A phenylalanine on a helix of the target sits at the heart of this site, surrounded by side chains from a nanobody's loops and framework. The target is a bacterial methylated-DNA--[protein]-cysteine S-methyltransferase, a DNA repair protein.

Target sequence: MKNLSFYEKVFSMVKKIPKGKVTSYGRVASLLGHPRAARAVGYALSSLKKENETQIPWQRVINSKGKISFKGDTFRANLQRKLLEKEGIVFNHDGQIDFKRFGWP

Starting nanobody: QVKLEESGGGLVQAGGSLRLSCAASGRTDLIFFTGWFRQTPGKERELVAAILASSGSAHYADSVKGRFTISRDNAKSTVYLQMNSLKPEDTAVYYCAATVSPTGTDYWGPGTQVTVSS

The predicted pose of the binder on its target:
């Protein structure tokens, strides 16, 4: 049995998020036993290699306010919103996702 | 590390077609997504279409579904946007954009004007 790196643990946890559900960076960090490591979870997801882009549902991780973290018109933020909408996620007028309805776990 | 240049813009009558090209150079092996945005004066840029580098999966804004097709030619490091059934509302500057791994850095082309006359 091999010890997974922190990045590998993040990827494994994110893979468990079901289609049509979202979680926060802080929730992922807490589930991994590192409740203060939300920023490190973000770095792990931003470091995904292109061969893993379809295997790891990175789009399903948002900030604790229920918003996509990349503000404005960045390519990543716009694509993340589109991918989540295709999964049935609904954003309110402030760009927030209702965790009671769409949160995981 | 990545440079993008658009071509193929111009003036076209409503109902017509144009094909935009986005040639990428530099560290194109790092590209995660490539896509097209458009912008009219005084408004924020709008995602039009995106294609994932690994799978080739394509995604479209609702306003262009069924009319626009994004595709790629990996040998030429080029992404295309075929725009059919053009409407005056499609008039905008079209920007090619790419996001690279692992930094998540966005790279943008200078833009190409598309004008659809009625």
């Amino acid at each position: 049995m091999k010890n997974l790196s922190f990045y590998e643990k993040v990827f494994s946890m994110v893979k468990k998020i079901p289609k049509g559900k979202v979680t926060s960076y802080g929730r992922v960090a807490s589930l991994l036993g590192h409740p203060r490591a939300a920023r490190a979870v973000g770095y792990a997801l931003s470091s995904l290699k292109k061969e893993n882009e379809t295997q790891i549902p990175w789009q399903r991780v948002i900030n604790s306010k229920g918003k996509i973290s990349f503000k404005g018109d960045t390519f990543r933020a716009n694509l993340q919103r589109k991918l989540l909408e295709k999964e049935g996620i609904v954003f309110n007028h402030d760009g927030q996702i209702d965790f009671k309805r769409f949160g995981w776990p | 590390q990545v440079k993008l240049e658009e071509s193929g813009g111009g003036l076209v009558q409503a109902g017509g077609s144009l094909r935009l090209s986005c040639a990428a150079s530099g560290r194109t092996d790092l590209i995660f997504f490539t896509g097209w945005f458009r912008q009219t004066p005084g408004k924020e840029r709008e995602l039009v279409a995106a294609i994932l580098a690994s799978s080739g999966s394509a995604h479209y804004a609702d306003s262009v579904k069924g009319r626009f097709t994004i595709s790629r030619d990996n040998a030429k490091s080029t992404v295309y946007l075929q725009m059919n059934s053009l409407k005056p509302e499609d008039t905008a500057v079209y920007y090619c954009a790419a996001t690279v791994s692992p930094t998540g850095t966005d790279y943008w082309g200078p833009g190409t004007q598309v004008t659809v006359s009625s």

Numbering runs sequentially along each chain, without an antibody scheme, which makes that target residue Phe75. All structures and binding effects here come from computation, not experiment. Each trial mutates the best design so far, initially the starting nanobody, and is judged against it.

What does F32Y/A98T do, when the binder's Phe32 in CDR1 lies against target Leu48, Lys49, Lys50 and Glu53, and its Ala98 in CDR3 grazes target Phe75? The pair is expected to reduce affinity sharply. No reliable pose emerges, and neither mutation can be blamed alone.

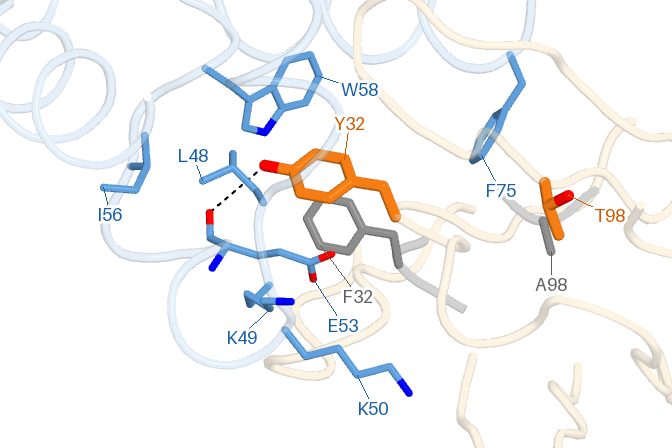
F32Y/A98T near target Leu48, Lys49, Lys50, Glu53 and Phe75, with old side chains gray, new ones orange and target residues blue. Each close-up shows one of several predicted models, with close polar atoms joined by dashes; the text counts only contacts that most of the models share.

How does G35Y fare, at a CDR1 glycine just within reach of target Phe75? It is expected to reduce affinity greatly. The pose is uncertain, but a ring replacing a hydrogen may crowd the space Phe75 occupies.

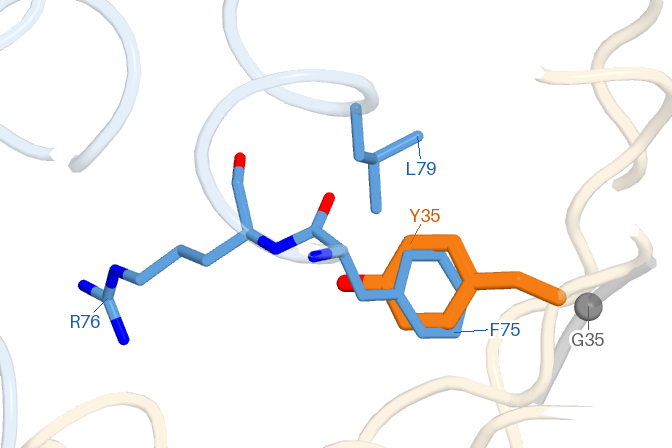
G35Y laid onto the earlier pose, beside target Phe75, Arg76 and Leu79.

What follows from D106F, given that Asp106 in CDR3 rests on target Phe75 and hydrogen-bonds to its backbone? Reduced affinity is expected. The new ring contacts target Asp73 and Phe75 but cannot form the hydrogen bond, a likely cause of the loss. Binder Phe37 also loses touch with target Asn78.

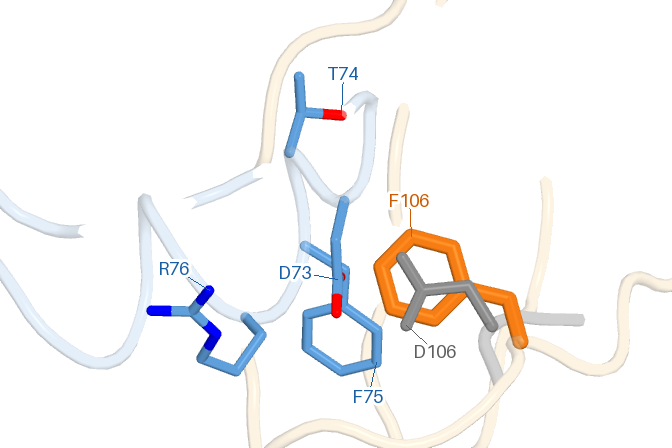
D106F beside target Asp73, Thr74, Phe75 and Arg76.

What if F32Y/P102Q changes both the CDR1 ring on target Leu48 to Lys50 and the CDR3 proline touching target Ser47? A large reduction in affinity is predicted, with no dependable structure to explain it.

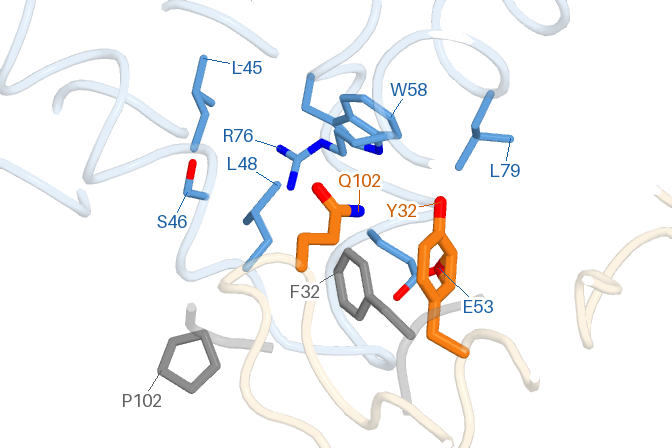
F32Y/P102Q with target Ser46, Leu48, Glu53, Trp58 and Arg76.

And F32D/L52I, where binder Phe32 and CDR2's Leu52 both lean on target Glu53? This is expected to reduce affinity severely. The binder cannot be placed with confidence, so repulsion between the new aspartate and Glu53 is only a possibility.

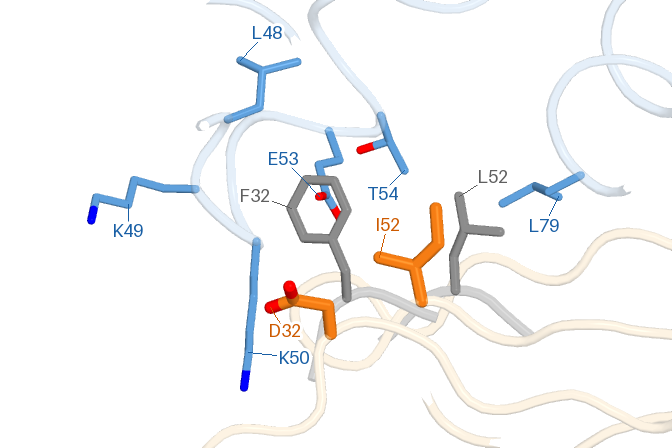
F32D/L52I with target Lys49, Lys50, Glu53 and Leu79.

How about I31V/G35S in CDR1, where the isoleucine brushes target Lys50 and the glycine brushes target Phe75? Predicted affinity falls steeply, and the pose is unresolved. Together with G35Y, this suggests little room at binder position 35, though the valine may contribute.

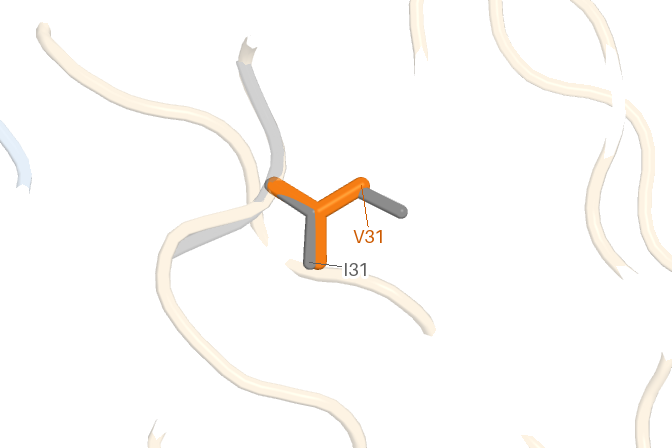
I31V laid onto the earlier pose, with no target residue near enough to draw.

What happens with F32Y/S101R, which alters binder Phe32 and a CDR3 serine skimming target Ser47, Leu48 and Lys49, beside the ring's own patch? Affinity is expected to be much reduced. No trustworthy pose results, although arginine could plausibly be unwelcome near the target's lysines.

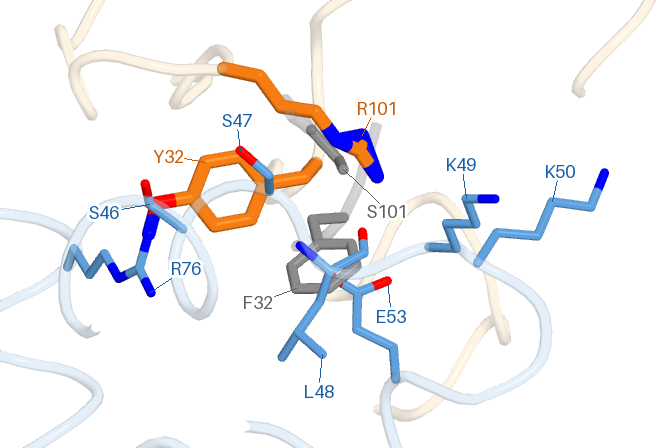
F32Y/S101R with target Ser47, Leu48, Lys49, Lys50 and Glu53.

What does S101A do alone, removing the hydroxyl from that lightly touching binder serine? It too is expected to reduce affinity sharply, leaving no clear pose. The serine's faint contacts do not explain this; perhaps it helps shape CDR3.

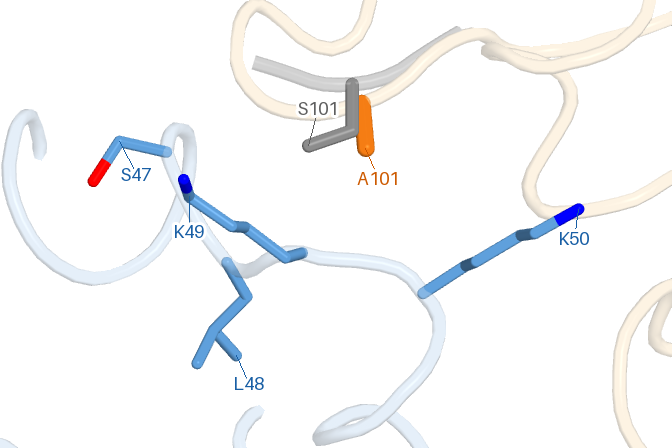
S101A laid onto the earlier pose, beside target Ser47 to Lys50.

Where does F33L lead, when Phe33 in CDR1 nestles against target Trp58, Phe75 and Leu79? The mutation is expected to reduce affinity. Its pose is unreliable, but leucine probably fills this hydrophobic patch less well than a broad ring.

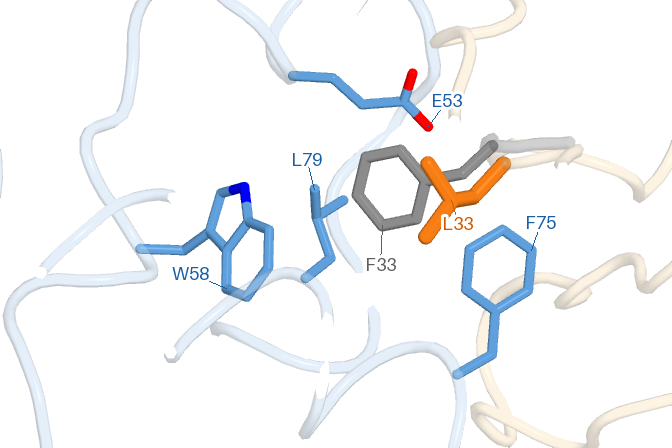
F33L with target Glu53, Trp58, Phe75 and Leu79.

What comes of S101F/P102V, changing neighboring CDR3 residues that both reach target Ser47? The prediction is a heavy loss of affinity, without a settled pose. Given S101A, losing the serine may be enough, so the valine's effect remains unknown.

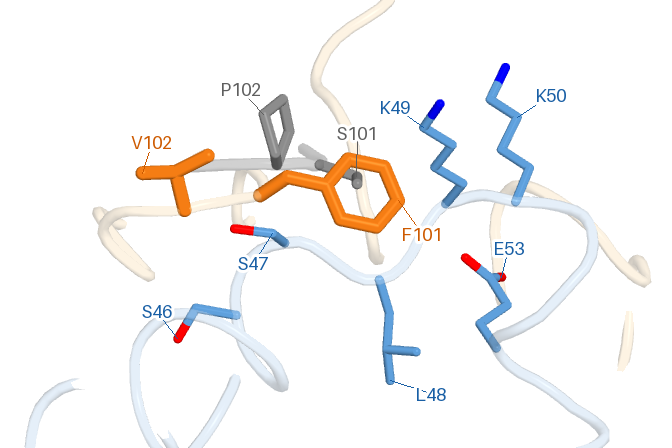
S101F/P102V with target Ser46 to Lys50 and Glu53.

How does P102L fare by itself, replacing the binder proline that rests on target Ser47? It is expected to enhance affinity, and this becomes the best design so far. Leu102 contacts target Ser46, Leu48 and Trp58, while its backbone hydrogen-bonds to target Arg76. Leucine likely reaches hydrophobic surface that proline cannot, and removing the ring may free the backbone to bond.

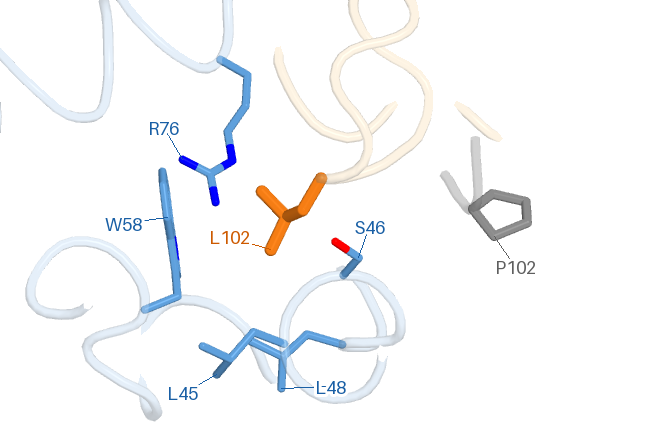
P102L with the old binder laid onto the new pose, near target Ser46, Leu48, Trp58 and Arg76.

What about L102W, enlarging the binder side chain now set against target Ser46, Leu48 and Trp58? Greatly reduced affinity is expected, so leucine stays. There is no convincing pose, but tryptophan is probably too bulky for the space.

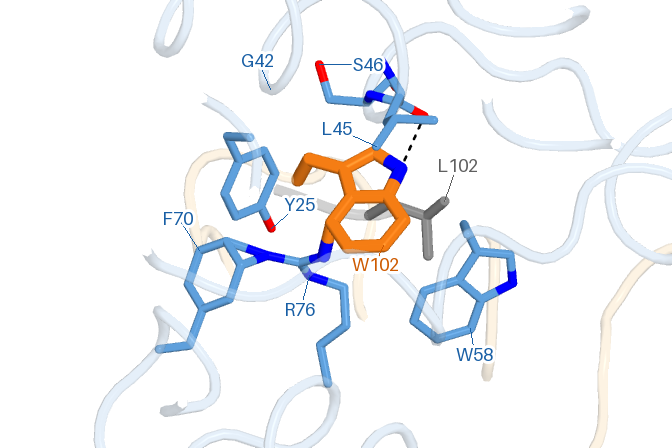
L102W with target Leu45, Ser46, Trp58, Phe70 and Arg76.

What does T103H bring to a CDR3 position that only skirts target Ser46 and Phe70? Expected affinity is essentially unchanged, and threonine is retained. Histidine does settle against target Tyr43 and Ser46, a reminder that added contact need not bring a gain.

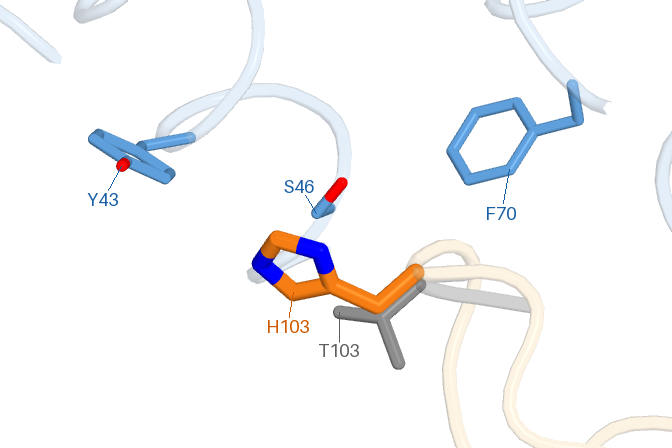
T103H with target Tyr43, Ser46 and Phe70.

How does L30S/L52F turn out, when Leu30 in CDR1 has no lasting target contact and Leu52 in CDR2 touches target Glu53? The pair is expected to enhance affinity, and both mutations are carried forward. Phe52 spans target Glu53, Trp58 and Leu79, while Ser30 just grazes target Lys50. Binder Ala50 and Leu102 gain contact with target Leu79 and Arg76, respectively. The ring's wider hydrophobic coverage is a plausible reason, though neither mutation is tested alone.

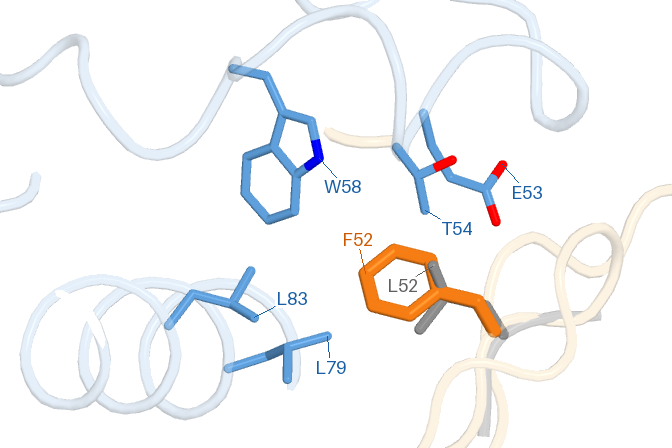
L52F with target Glu53, Thr54, Trp58, Leu79 and Leu83.

What results from F32H/T99M, with binder Phe32 now on target Lys49, Lys50 and Glu53, and CDR3's Thr99 scarcely reaching target Phe75 and Arg76? Predicted affinity stays about level, and the pair is not kept. His32 loses the Lys49 contact but hydrogen-bonds to Glu53, and Met99 lies against Phe75 and Arg76. Contacts elsewhere come and go, so gains and losses may cancel.

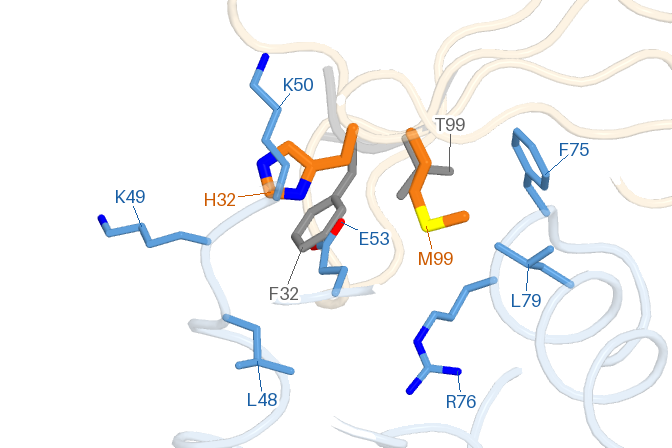
F32H/T99M with target Lys49, Lys50, Glu53, Phe75 and Arg76.

And what of T99M/D106E, changing that same binder threonine along with the aspartate bonded to the backbone of target Phe75? Enhanced affinity is expected, and both mutations are kept. Met99 again covers target Phe75 and Arg76. Glu106 contacts target Thr74 and Phe75 and hydrogen-bonds to the backbones of both Phe75 and Arg76. Binder Thr103 gains contact with target Phe70, while binder Phe33, Ala50 and His59 shed some packing. The longer side chains may enclose this helix more fully, though their contributions cannot be separated.

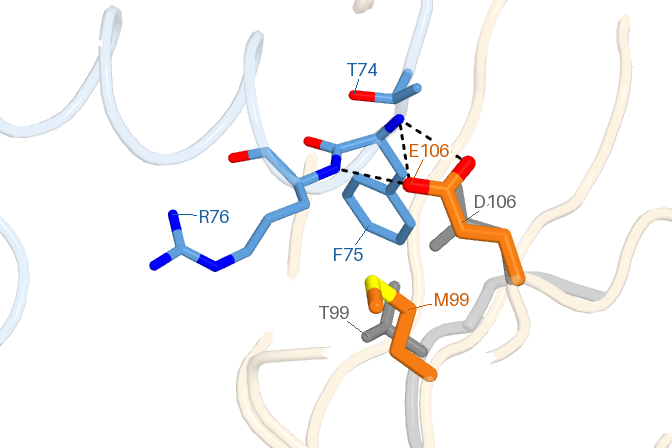
T99M/D106E with target Thr74, Phe75 and Arg76.

The best design overall carries L30S/L52F/T99M/P102L/D106E. Together these mutations are expected to enhance affinity greatly over the start, and the interface is predicted with confidence.

Final nanobody: QVKLEESGGGLVQAGGSLRLSCAASGRTDSIFFTGWFRQTPGKERELVAAIFASSGSAHYADSVKGRFTISRDNAKSTVYLQMNSLKPEDTAVYYCAAMVSLTGTEYWGPGTQVTVSS

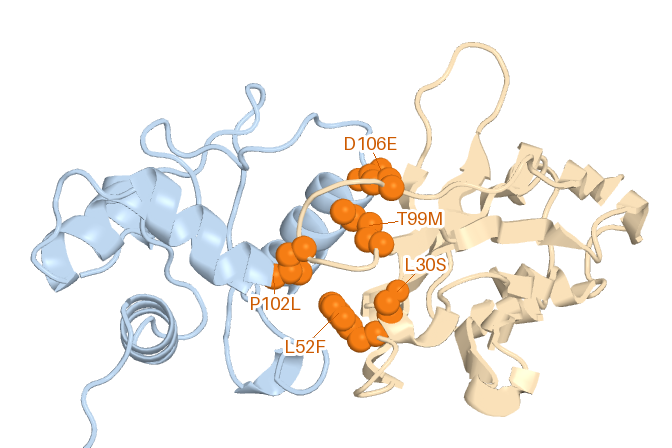
The final complex, with the target pale blue, the binder pale orange and side chains that differ from the start as orange spheres.

The predictions favor a binder that surrounds target Phe75 and covers nearby Leu48, Trp58 and Leu79 with hydrophobic side chains. On the binder, that means rings at 33 and 52, leucine at 102 and methionine at 99, supported by framework Phe37 and Leu47, although the choices at 52 and 99 are tested only in pairs. They also favor a carboxylate at binder position 106 to engage the target backbone, and the model retains a salt bridge from binder Asp62 to target Lys82.

They argue against enlarging binder Gly35, replacing Ser101, trimming Phe33 to leucine, or placing tryptophan at 102 or phenylalanine at 106. At binder position 32, tyrosine and aspartate appear only in poorly faring pairs, while histidine appears in a neutral one, leaving phenylalanine the best-supported choice.